# Changing a nanobody against a cupin domain

The target is a cupin type-2 domain-containing protein from unclassified Lachnospiraceae.

Target sequence: MKLQLKERVAHELFQGKGDALICDIASSDMMHSKNRCFITIRLRQGASLGVHRHEKKSEIYFIMQGRGLYTDNGEEYEIKAGEAVICLDGDEHGILNQEKEELIFIALVINS

Starting nanobody, numbered sequentially along the chain: QVQLQESGGGLVQAGGSLRLSCATSTHILDSYDMAWFRQAPGKEREFVAVLEGVYRNTDYANSVKNRFTISRDNAKNTVYLQMNSLKPEDTAVYYCAAAQNASDPEDPEKWDNWGQGTQVTVSS

Here is the predicted structure of the unmutated complex.
């Protein structure tokens, strides 16, 4: 079955800057067991997801396009296309696009 | 400041149904986590249900699972709690809550904005 993807906008997500443009790859009722969320996120220049903490879940970002400034429990580093990061249960993270090229990544949230 | 207004409470017989509404003052439902809590007389405020804004997942307290459903209507800036198969122990004041980052949804201290509450009374 081919999925029809629709884009939605989350404004100032996690007290971040600008808009996160989100496509739900699969709805939560299509995913079973530990799979909580499977989406793409698109950030234009200057947009960010603010630093936020996960409890009883972990989150993976896989970078599809561009590069971002990733905050990992207070440490900042760049991630770019082809790279992946994980925020473990109890940890916090955020990501900022400082570049003209749009930052596009997959986010997968898994229950612990 | 986000303002929340609950409505839809009332008196209902056991086994009955009610739908609570929480109107939000601004268009926040795609980015804010939204929850329902309840407080029975002499008890602490307890978690009922959460609807995650960005992730769109829902979770429920075990005591209401399969009986209650949290949902939303983004066009109306409104979150709902559909309550079916009501029991006398569901009697409480029901509160709507909102937060940009409710890292532990079951902890009332993780929620930044609260409504005034709406009374639900379930008679035997």
């Amino acid at each position: 079955m081919k999925l029809q993807l629709k884009e939605r906008v989350a404004h100032e997500l996690f007290q971040g800057k600008g808009d996160a443009l989100i496509c739900d790859i699969a709805s939560s009722d299509m995913m079973h067991s530990k799979n909580r969320c499977f989406i793409t996120i698109r950030l234009r220049q200057g947009a960010s997801l603010g630093v936020h903490r996960h409890e009883k879940k972990s989150e993976i970002y896989f970078i599809m396009q561009g590069r971002g400034l990733y905050t990992d429990n207070g440490e900042e580093y760049e991630i770019k296309a082809g790279e992946a990061v994980i925020c473990l249960d109890g940890d916090e993270h955020g990501i900022l696009n400082q570049e003209k090229e749009e930052l596009i990544f997959i986010a997968l949230v898994i229950n612990s | 400041q986000v303002q929340l207004q609950e409505s839809g409470g009332g008196l209902v017989q056991a086994g009955g149904s009610l739908r609570l509404s929480c109107a939000t003052s601004t268009h926040i439902l795609d980015s804010y986590d939204m929850a329902w809590f309840r407080q029975a007389p002499g008890k602490e405020r307890e978690f009922v249900a959460v609807l995650e804004g960005v992730y769109r997942n829902t979770d429920y307290a075990n005591s209401v699972k399969n009986r209650f459903t949290i949902s939303r209507d983004n066009a109306k800036n409104t979150v709902y709690l559909q309550m079916n198969s009501l029991k006398p122990e569901d009697t409480a004041v029901y509160y709507c809550a909102a937060a940009q980052n409710a890292s532990d949804p079951e902890d009332p201290e993780k929620w930044d904005n609260w409504g005034q509450g709406t009374q639900v009374t379930v008679s035997s």

All structures here are computer models, and all binding effects are predicted from them rather than measured.

## Round 1: R56E

Q: In the binder's CDR2 loop, R56 forms a salt bridge with target D24 and rests against target R8, another positive residue. Is the R56E variant predicted to be a stronger binder?

A: No, it is predicted to be weaker, so the starting design remains the incumbent. The variant cannot be placed reliably on the target. An acid facing D24 may cost more than it gains near R8.

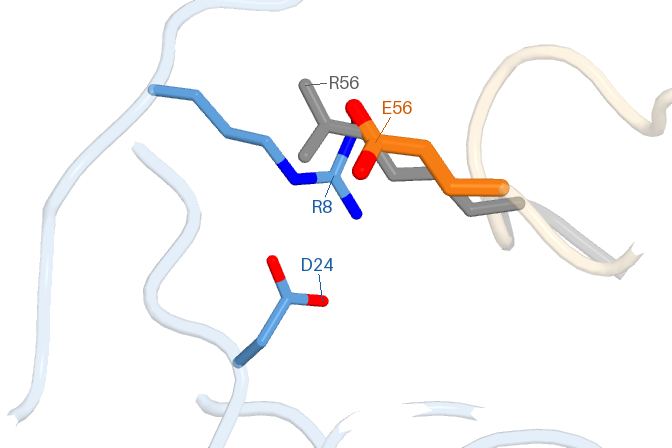
R56E beside target R8 and D24, with the old side chain gray, the new one orange and target residues blue. In every panel, a dashed line is a polar contact in that particular model; only those that persist from model to model count as bonds in the text.

## Round 2: Y55M and N57Y

Q: In CDR2, Y55 touches target F14, C37, I39, H54 and V109 and hydrogen-bonds to E59. Binder N57 lies against target R36 and bonds to its backbone. Would Y55M with N57Y make the binder better?

A: Probably, yes, and the pair becomes the incumbent. M55 meets target R36, C37, K57 and V109, while Y57 lies on target R36 and hydrogen-bonds to N111. Binder S103 gains a bond to target E55, though binder D59 loses its salt bridge to R36. An aromatic ring may suit arginine's flat charged group, but neither change is tested alone.

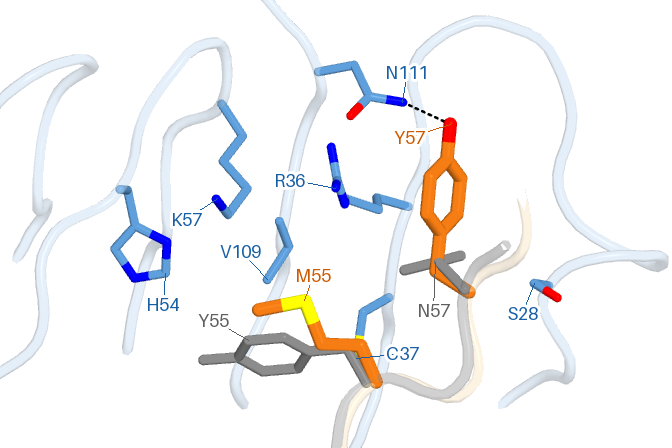
Y55M and N57Y among target R36, C37, K57, V109 and N111.

## Round 3: Y57N and K110D

Q: Binder Y57 contacts target R36 and N111, and K110 in CDR3 forms a salt bridge with target E55. What happens to affinity when Y57N and K110D are introduced?

A: Predicted affinity falls, and the incumbent stays. N57 still touches target R36 and bonds to its backbone and to S28, but D110 finds no lasting partner. Losing the ring, the salt bridge or both could be responsible.

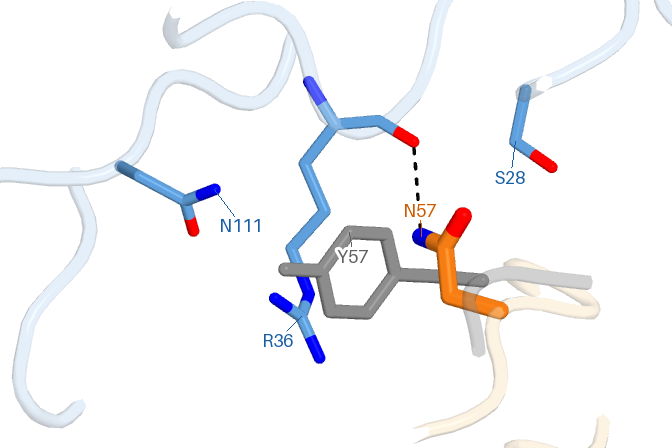
Y57N near target S28, R36 and N111.

## Round 4: S31T

Q: S31 in CDR1 sits against target A10. Would you keep the S31T variant or drop it?

A: Either way; predicted binding hardly shifts, and the incumbent retains serine. Threonine touches the same alanine, so its extra methyl group seems to add little.

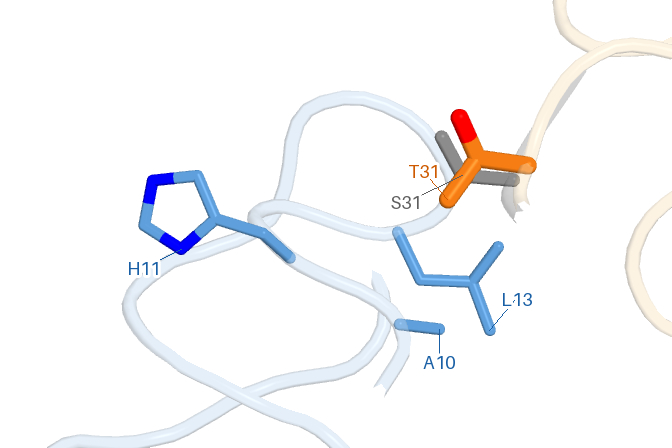
S31T beside target A10, H11 and L13.

## Round 5: Y57R, D104W and P105Y

Q: Binder Y57 contacts target R36 and N111. In CDR3, D104 touches target E55 and pairs with K56, while P105 grazes target R36. Which way, if any, does binding move with Y57R, D104W and P105Y?

A: Sharply downward in the prediction, so all are discarded. R57 lies against target R36, W104 touches target K56 without a salt bridge, and Y105 still only grazes R36. Bringing positive charges together while removing a favorable charge pair may explain the loss.

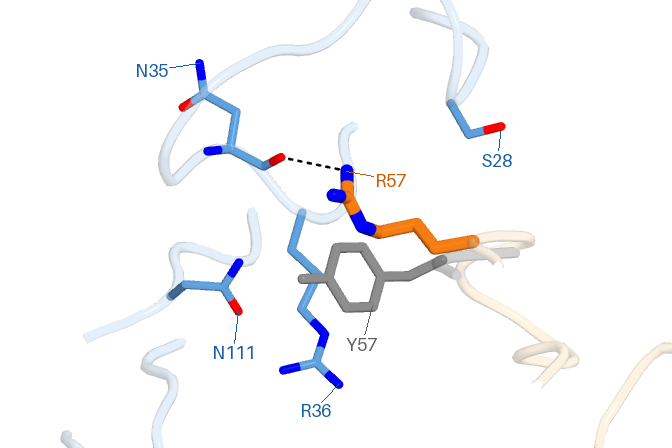
Y57R with target S28, N35, R36 and N111.

## Round 6: S103Q

Q: S103 in CDR3 hydrogen-bonds to target E55 and, through its own backbone, to target K57. Is the S103Q variant expected to be a stronger binder?

A: No, it is expected to be weaker, and serine stays. Glutamine bonds to the backbone of target R53 and still touches E55, but both original bonds disappear, as does binder K110's salt bridge. A short side chain probably fits this polar patch better.

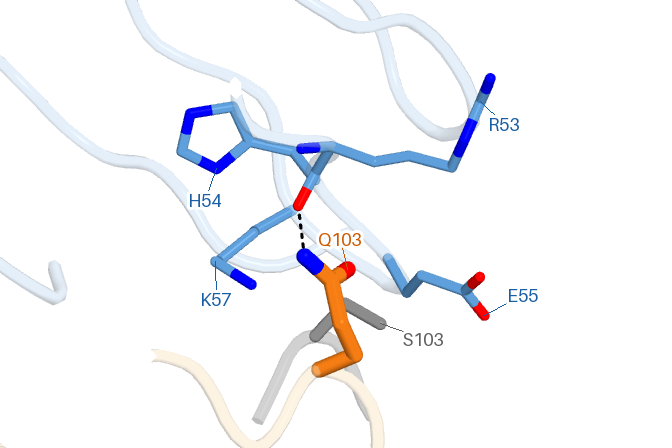
S103Q beside target R53, H54, E55 and K57.

## Round 7: P105Q

Q: P105 in CDR3 makes only glancing contact with target R36. Would P105Q make the binder better?

A: Probably not; it looks worse and is set aside. Q105 gains a hydrogen bond to target R36, but binder G53 loses its bond to target R8, and binder R56 its salt bridge to target D24. The local gain appears to be outweighed by disturbance in CDR2.

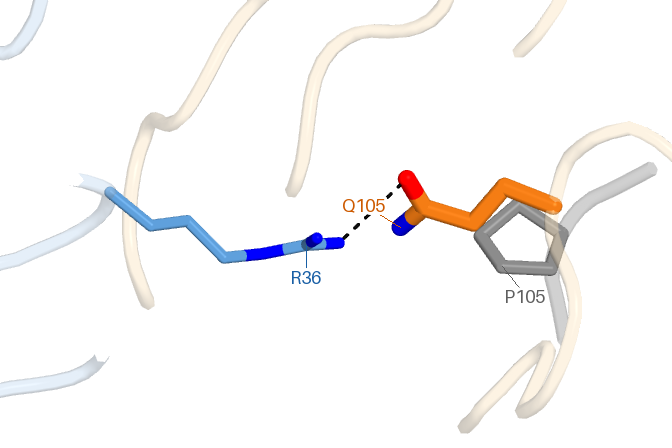
P105Q next to target R36.

## Round 8: M55Y, Y57N and N101T

Q: Binder M55 touches target R36, C37, K57 and V109, and binder Y57 contacts target R36 and N111. N101 in CDR3 meets target F14. What happens to affinity with M55Y, Y57N and N101T?

A: Computed affinity falls steeply, and the incumbent stands. Y55 and N57 recover most of their starting contacts, T101 still meets F14, and binder S103 loses its bonds to target E55 and K57. Undoing round 2 is a likely cause, though N101T may contribute.

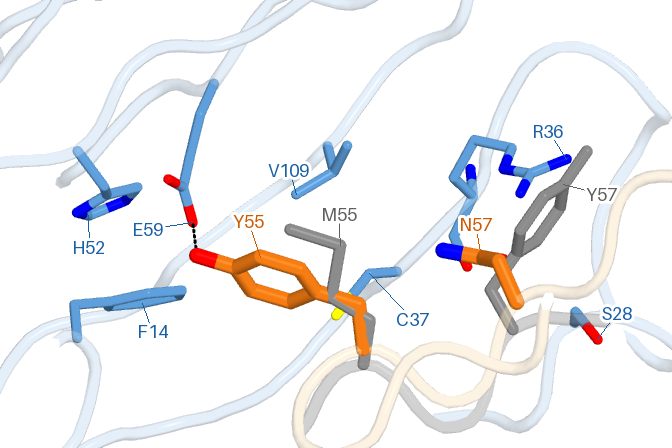
M55Y and Y57N among target F14, R36, C37, E59 and V109.

## Round 9: V54Y

Q: V54 in CDR2 touches target L13, and its backbone hydrogen-bonds to target R8. Would you keep the V54Y variant or drop it?

A: Keep it; predicted binding improves, and the incumbent now carries V54Y, Y55M and N57Y. Tyrosine preserves both contacts, reaches target F14, I22 and I39, and hydrogen-bonds to target E59. A ring tipped with a hydroxyl plausibly suits this largely hydrophobic pocket, although the added contacts need not be the source of the gain.

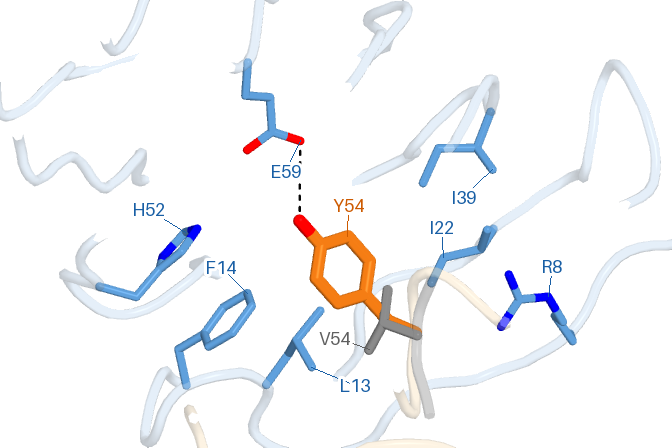
V54Y with target R8, L13, F14, I22, I39 and E59.

## Round 10: Y57L

Q: The incumbent's Y57 rests on target R36. In which direction, if any, does Y57L move binding?

A: Downward: modelled binding deteriorates greatly, so tyrosine stays. The nanobody adopts a different pose, with L57 against target R8. This single change suggests that tyrosine helps set the binder's orientation in a way that a branched hydrophobic side chain cannot.

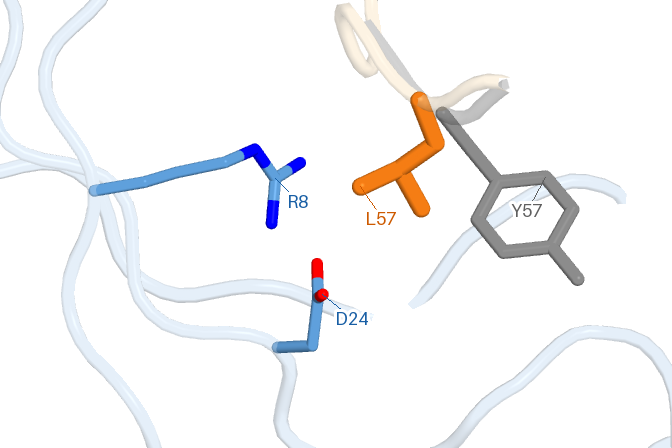
Y57L near target R8 and D24, with the old binder laid onto the new pose.

## Round 11: Y54V, D59G and N101Y

Q: Binder Y54 occupies the pocket around target I22 and I39, D59 in CDR2 has no stable partner, and binder N101 touches target F14. Is the variant with Y54V, D59G and N101Y a stronger binder?

A: No, it is predicted to bind about as well, and is not adopted. V54 gives up the pocket but touches target A10 and L13, and G59 stays unengaged. Y101 meets target F14 and H52 and bonds to the backbone of R53. Gains and losses may cancel.

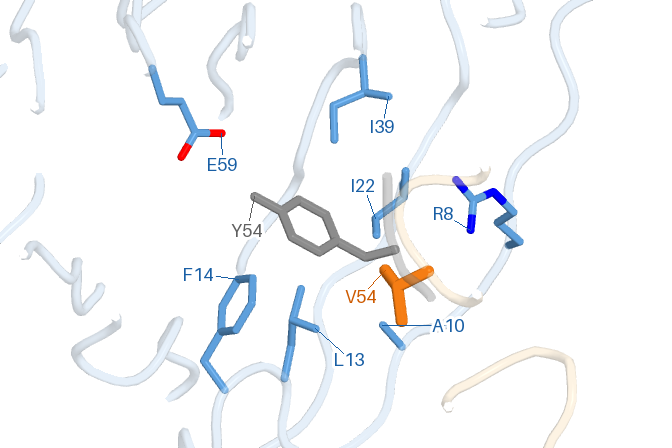
Y54V among target A10, L13, F14, I22, I39 and E59.

## Round 12: R56N and N101D

Q: Binder R56 lies against target R8, and binder N101 against target F14. Would R56N with N101D make the binder better?

A: Probably not; it looks worse, and neither is kept. N56 only brushes target R8, D24 and S28. D101 still touches F14, but binder S103 loses its bonds to target E55 and K57. Shorter reach at 56, or a charge beside a hydrophobic ring at 101, could be the cost.

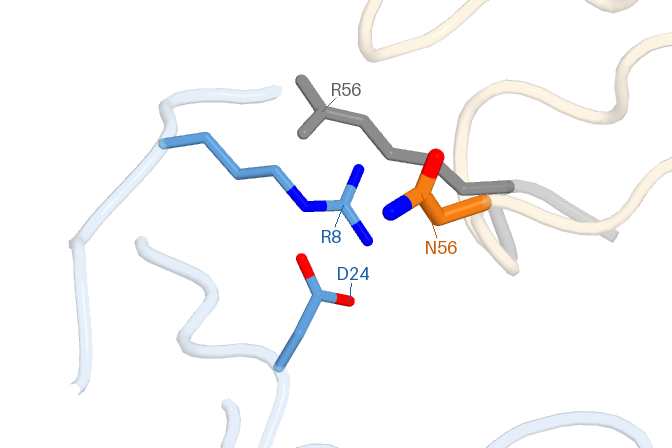
R56N beside target R8 and D24.

## Round 13: N101Q, S103I and E106D

Q: In CDR3, N101 touches target F14, S103 bonds to target E55 and K57, and E106 has no regular contact. What happens to affinity when N101Q, S103I and E106D are introduced?

A: Affinity is predicted to fall, so the incumbent holds. Q101 adds a bond to the backbone of target R53, and D106 remains unengaged. I103 touches E55 but makes neither of serine's bonds, which echoes round 6 without isolating the cause.

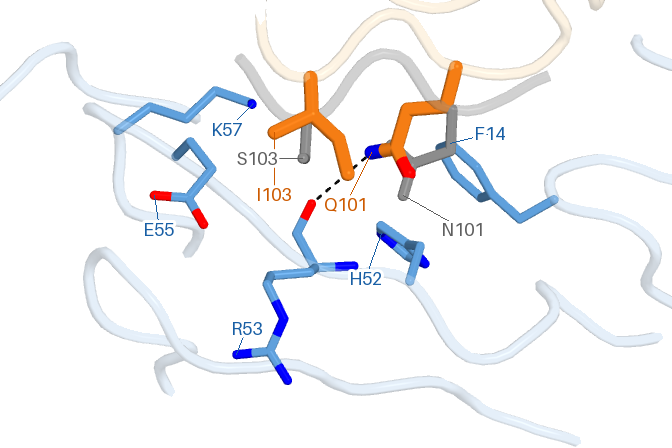
N101Q and S103I with target F14, H52, R53, E55 and K57.

## Round 14: D30N, Y54V and N101Y

Q: D30 in CDR1 skims target V9 and A10, binder Y54 fills the pocket, and binder N101 meets target F14. Would you keep or drop a variant with D30N, Y54V and N101Y?

A: Either way; computed binding is about level, and the incumbent is retained. N30 has no steady partner and V54 leaves the pocket, while Y101 adds contacts with target H52, R53 and K57. As in round 11, one tyrosine may compensate for the other.

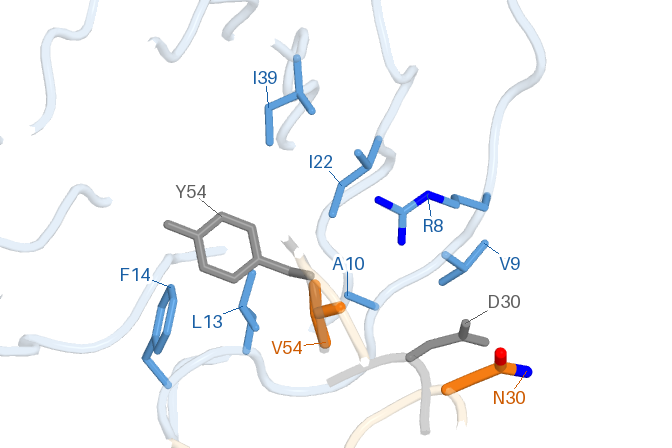
Y54V and D30N near target V9, A10, L13, I22 and I39.

## Round 15: D30S, Y57M and D104E

Q: Binder D30 skims target V9 and A10, Y57 rests on target R36, and D104 forms a salt bridge with target K56. Which way, if any, does binding move with D30S, Y57M and D104E?

A: Downward: predicted binding is far poorer, and none is kept. S30 bonds to the backbone of target H11, and M57 touches target S28 and R36. E104 loses K56 but stays beside the like-charged target E55. The missing ring and the disrupted CDR3 contacts are both plausible causes.

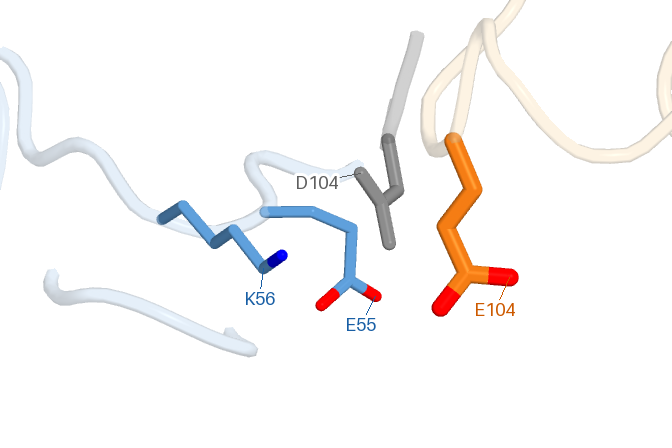
D104E beside target E55 and K56.

## Round 16: Y54G, Y57R and D104N

Q: Binder Y54 sits in the pocket, Y57 on target R36, and D104 against target K56. Is the variant with Y54G, Y57R and D104N a stronger binder?

A: No, it is predicted to be much weaker and is discarded. No dependable pose emerges, so contacts cannot explain the result. Removing two rings and an acid together may leave too little to hold the binder in place.

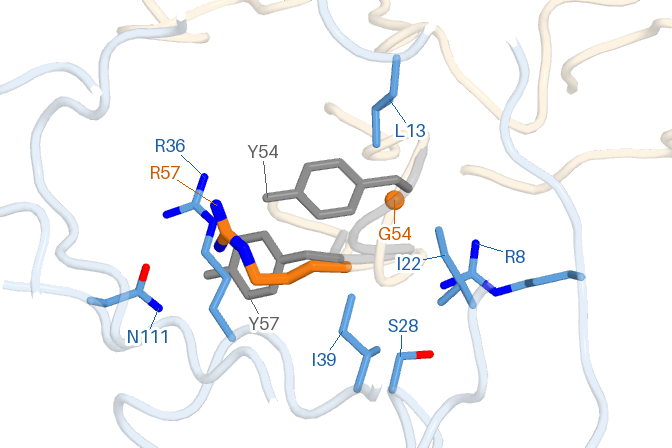
Y54G and Y57R laid onto the earlier design's pose, near target L13, I22, R36 and I39.

## Round 17: Y54A

Q: Binder Y54 touches target L13, F14, I22 and I39, bonds to target E59, and holds target R8 through its backbone. Would Y54A make the binder better?

A: Probably not; it looks unchanged, and tyrosine stays. Alanine keeps only the R8 bond and the L13 contact, so filling the pocket appears dispensable. The contacts do not explain why alanine matches tyrosine when valine falls short.

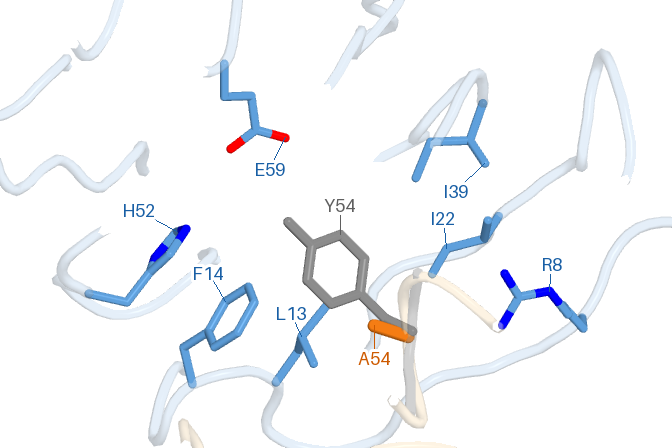
Y54A with target R8, L13, F14, I22, I39 and E59.

## Round 18: D59G, N101Y and P105V

Q: Binder D59 lacks a stable partner, N101 touches target F14, and P105 grazes target R36. What happens to affinity when D59G, N101Y and P105V are introduced?

A: Predicted affinity rises, making this the incumbent. Y101 lies against target F14 and H52 and bonds to the backbone of R53, while G59 and V105 make little contact. The pose shifts, and binder Y54 leaves the pocket for target A10 and the backbone of H11. Aromatic packing at 101 is a plausible contributor, but the credit belongs to the combination.

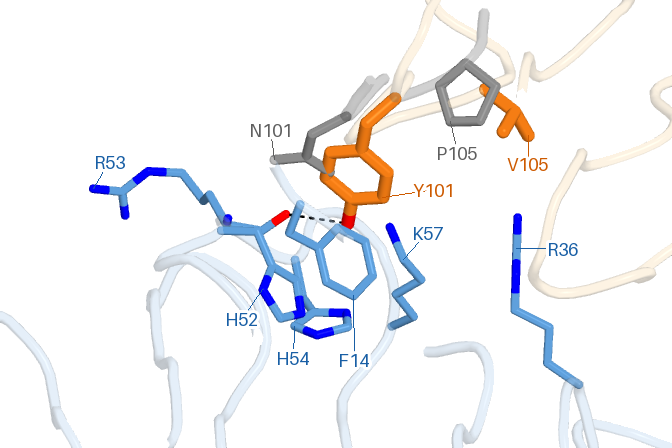
N101Y and P105V among target F14, R36, H52 and R53.

## Round 19: Y54V, Y57S and K110Y

Q: Binder Y54 now contacts target R8, A10, H11 and L13. Binder Y57 rests on target R36, and K110 pairs with target E55. Would you keep or drop a variant with Y54V, Y57S and K110Y?

A: Drop it; modelled binding suffers badly. V54 loses the H11 bond, S57 offers R36 a much smaller side chain, and Y110 scarcely reaches E55. Binder S103 also loses a bond to E55. The result fits the other replacements of Y57, though any of these losses may matter.

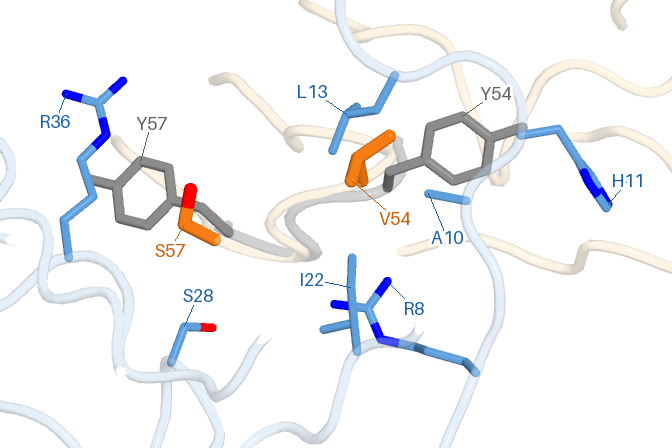
Y54V and Y57S with target R8, A10, H11, L13 and R36.

## The resulting design

The best design comes from round 18 and carries V54Y, Y55M, N57Y, D59G, N101Y and P105V. It is predicted to bind far better than the starting nanobody, with moderate confidence in the modelled interface.

Final sequence: QVQLQESGGGLVQAGGSLRLSCATSTHILDSYDMAWFRQAPGKEREFVAVLEGYMRYTGYANSVKNRFTISRDNAKNTVYLQMNSLKPEDTAVYYCAAAQYASDVEDPEKWDNWGQGTQVTVSS

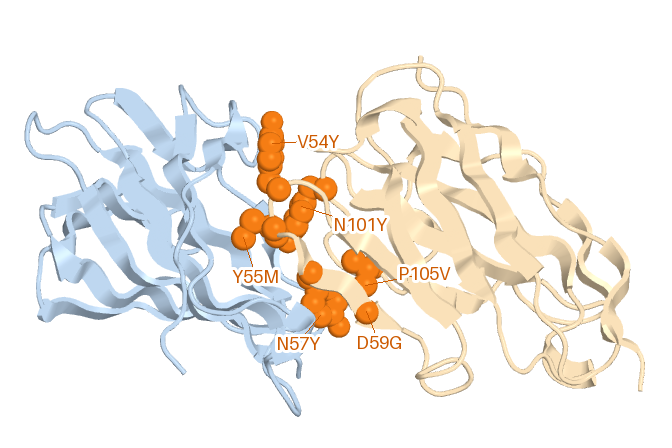
The whole final complex, with the target pale blue, the binder pale orange and side chains that differ from the start as orange spheres.

## What this target wants from a binder

In CDR2, the predictions most clearly favor tyrosine at binder position 57, against target R36. Every variant that replaces it fares worse, although only leucine is tested alone. Binder E52 also pairs with R36, but is never varied. Arginine is favored at 56 despite the nearby target R8. Position 54 is more tolerant: tyrosine and alanine do similarly where compared, and both keep a backbone bond to target R8 and contact with L13.

In CDR3, the predictions favor a small hydrogen-bonding serine at 103, aspartate at 104 for target K56, and lysine at 110 for target E55. Tyrosine at 101 appears to suit target F14 and H52. Of these preferences, only serine's is supported by a single change.

The predictions argue against removing the ring at 57, putting an acid at 56, enlarging 103 or placing glutamine at 105. They also favor judging the whole interface, since a new hydrogen bond can come at the price of established contacts elsewhere.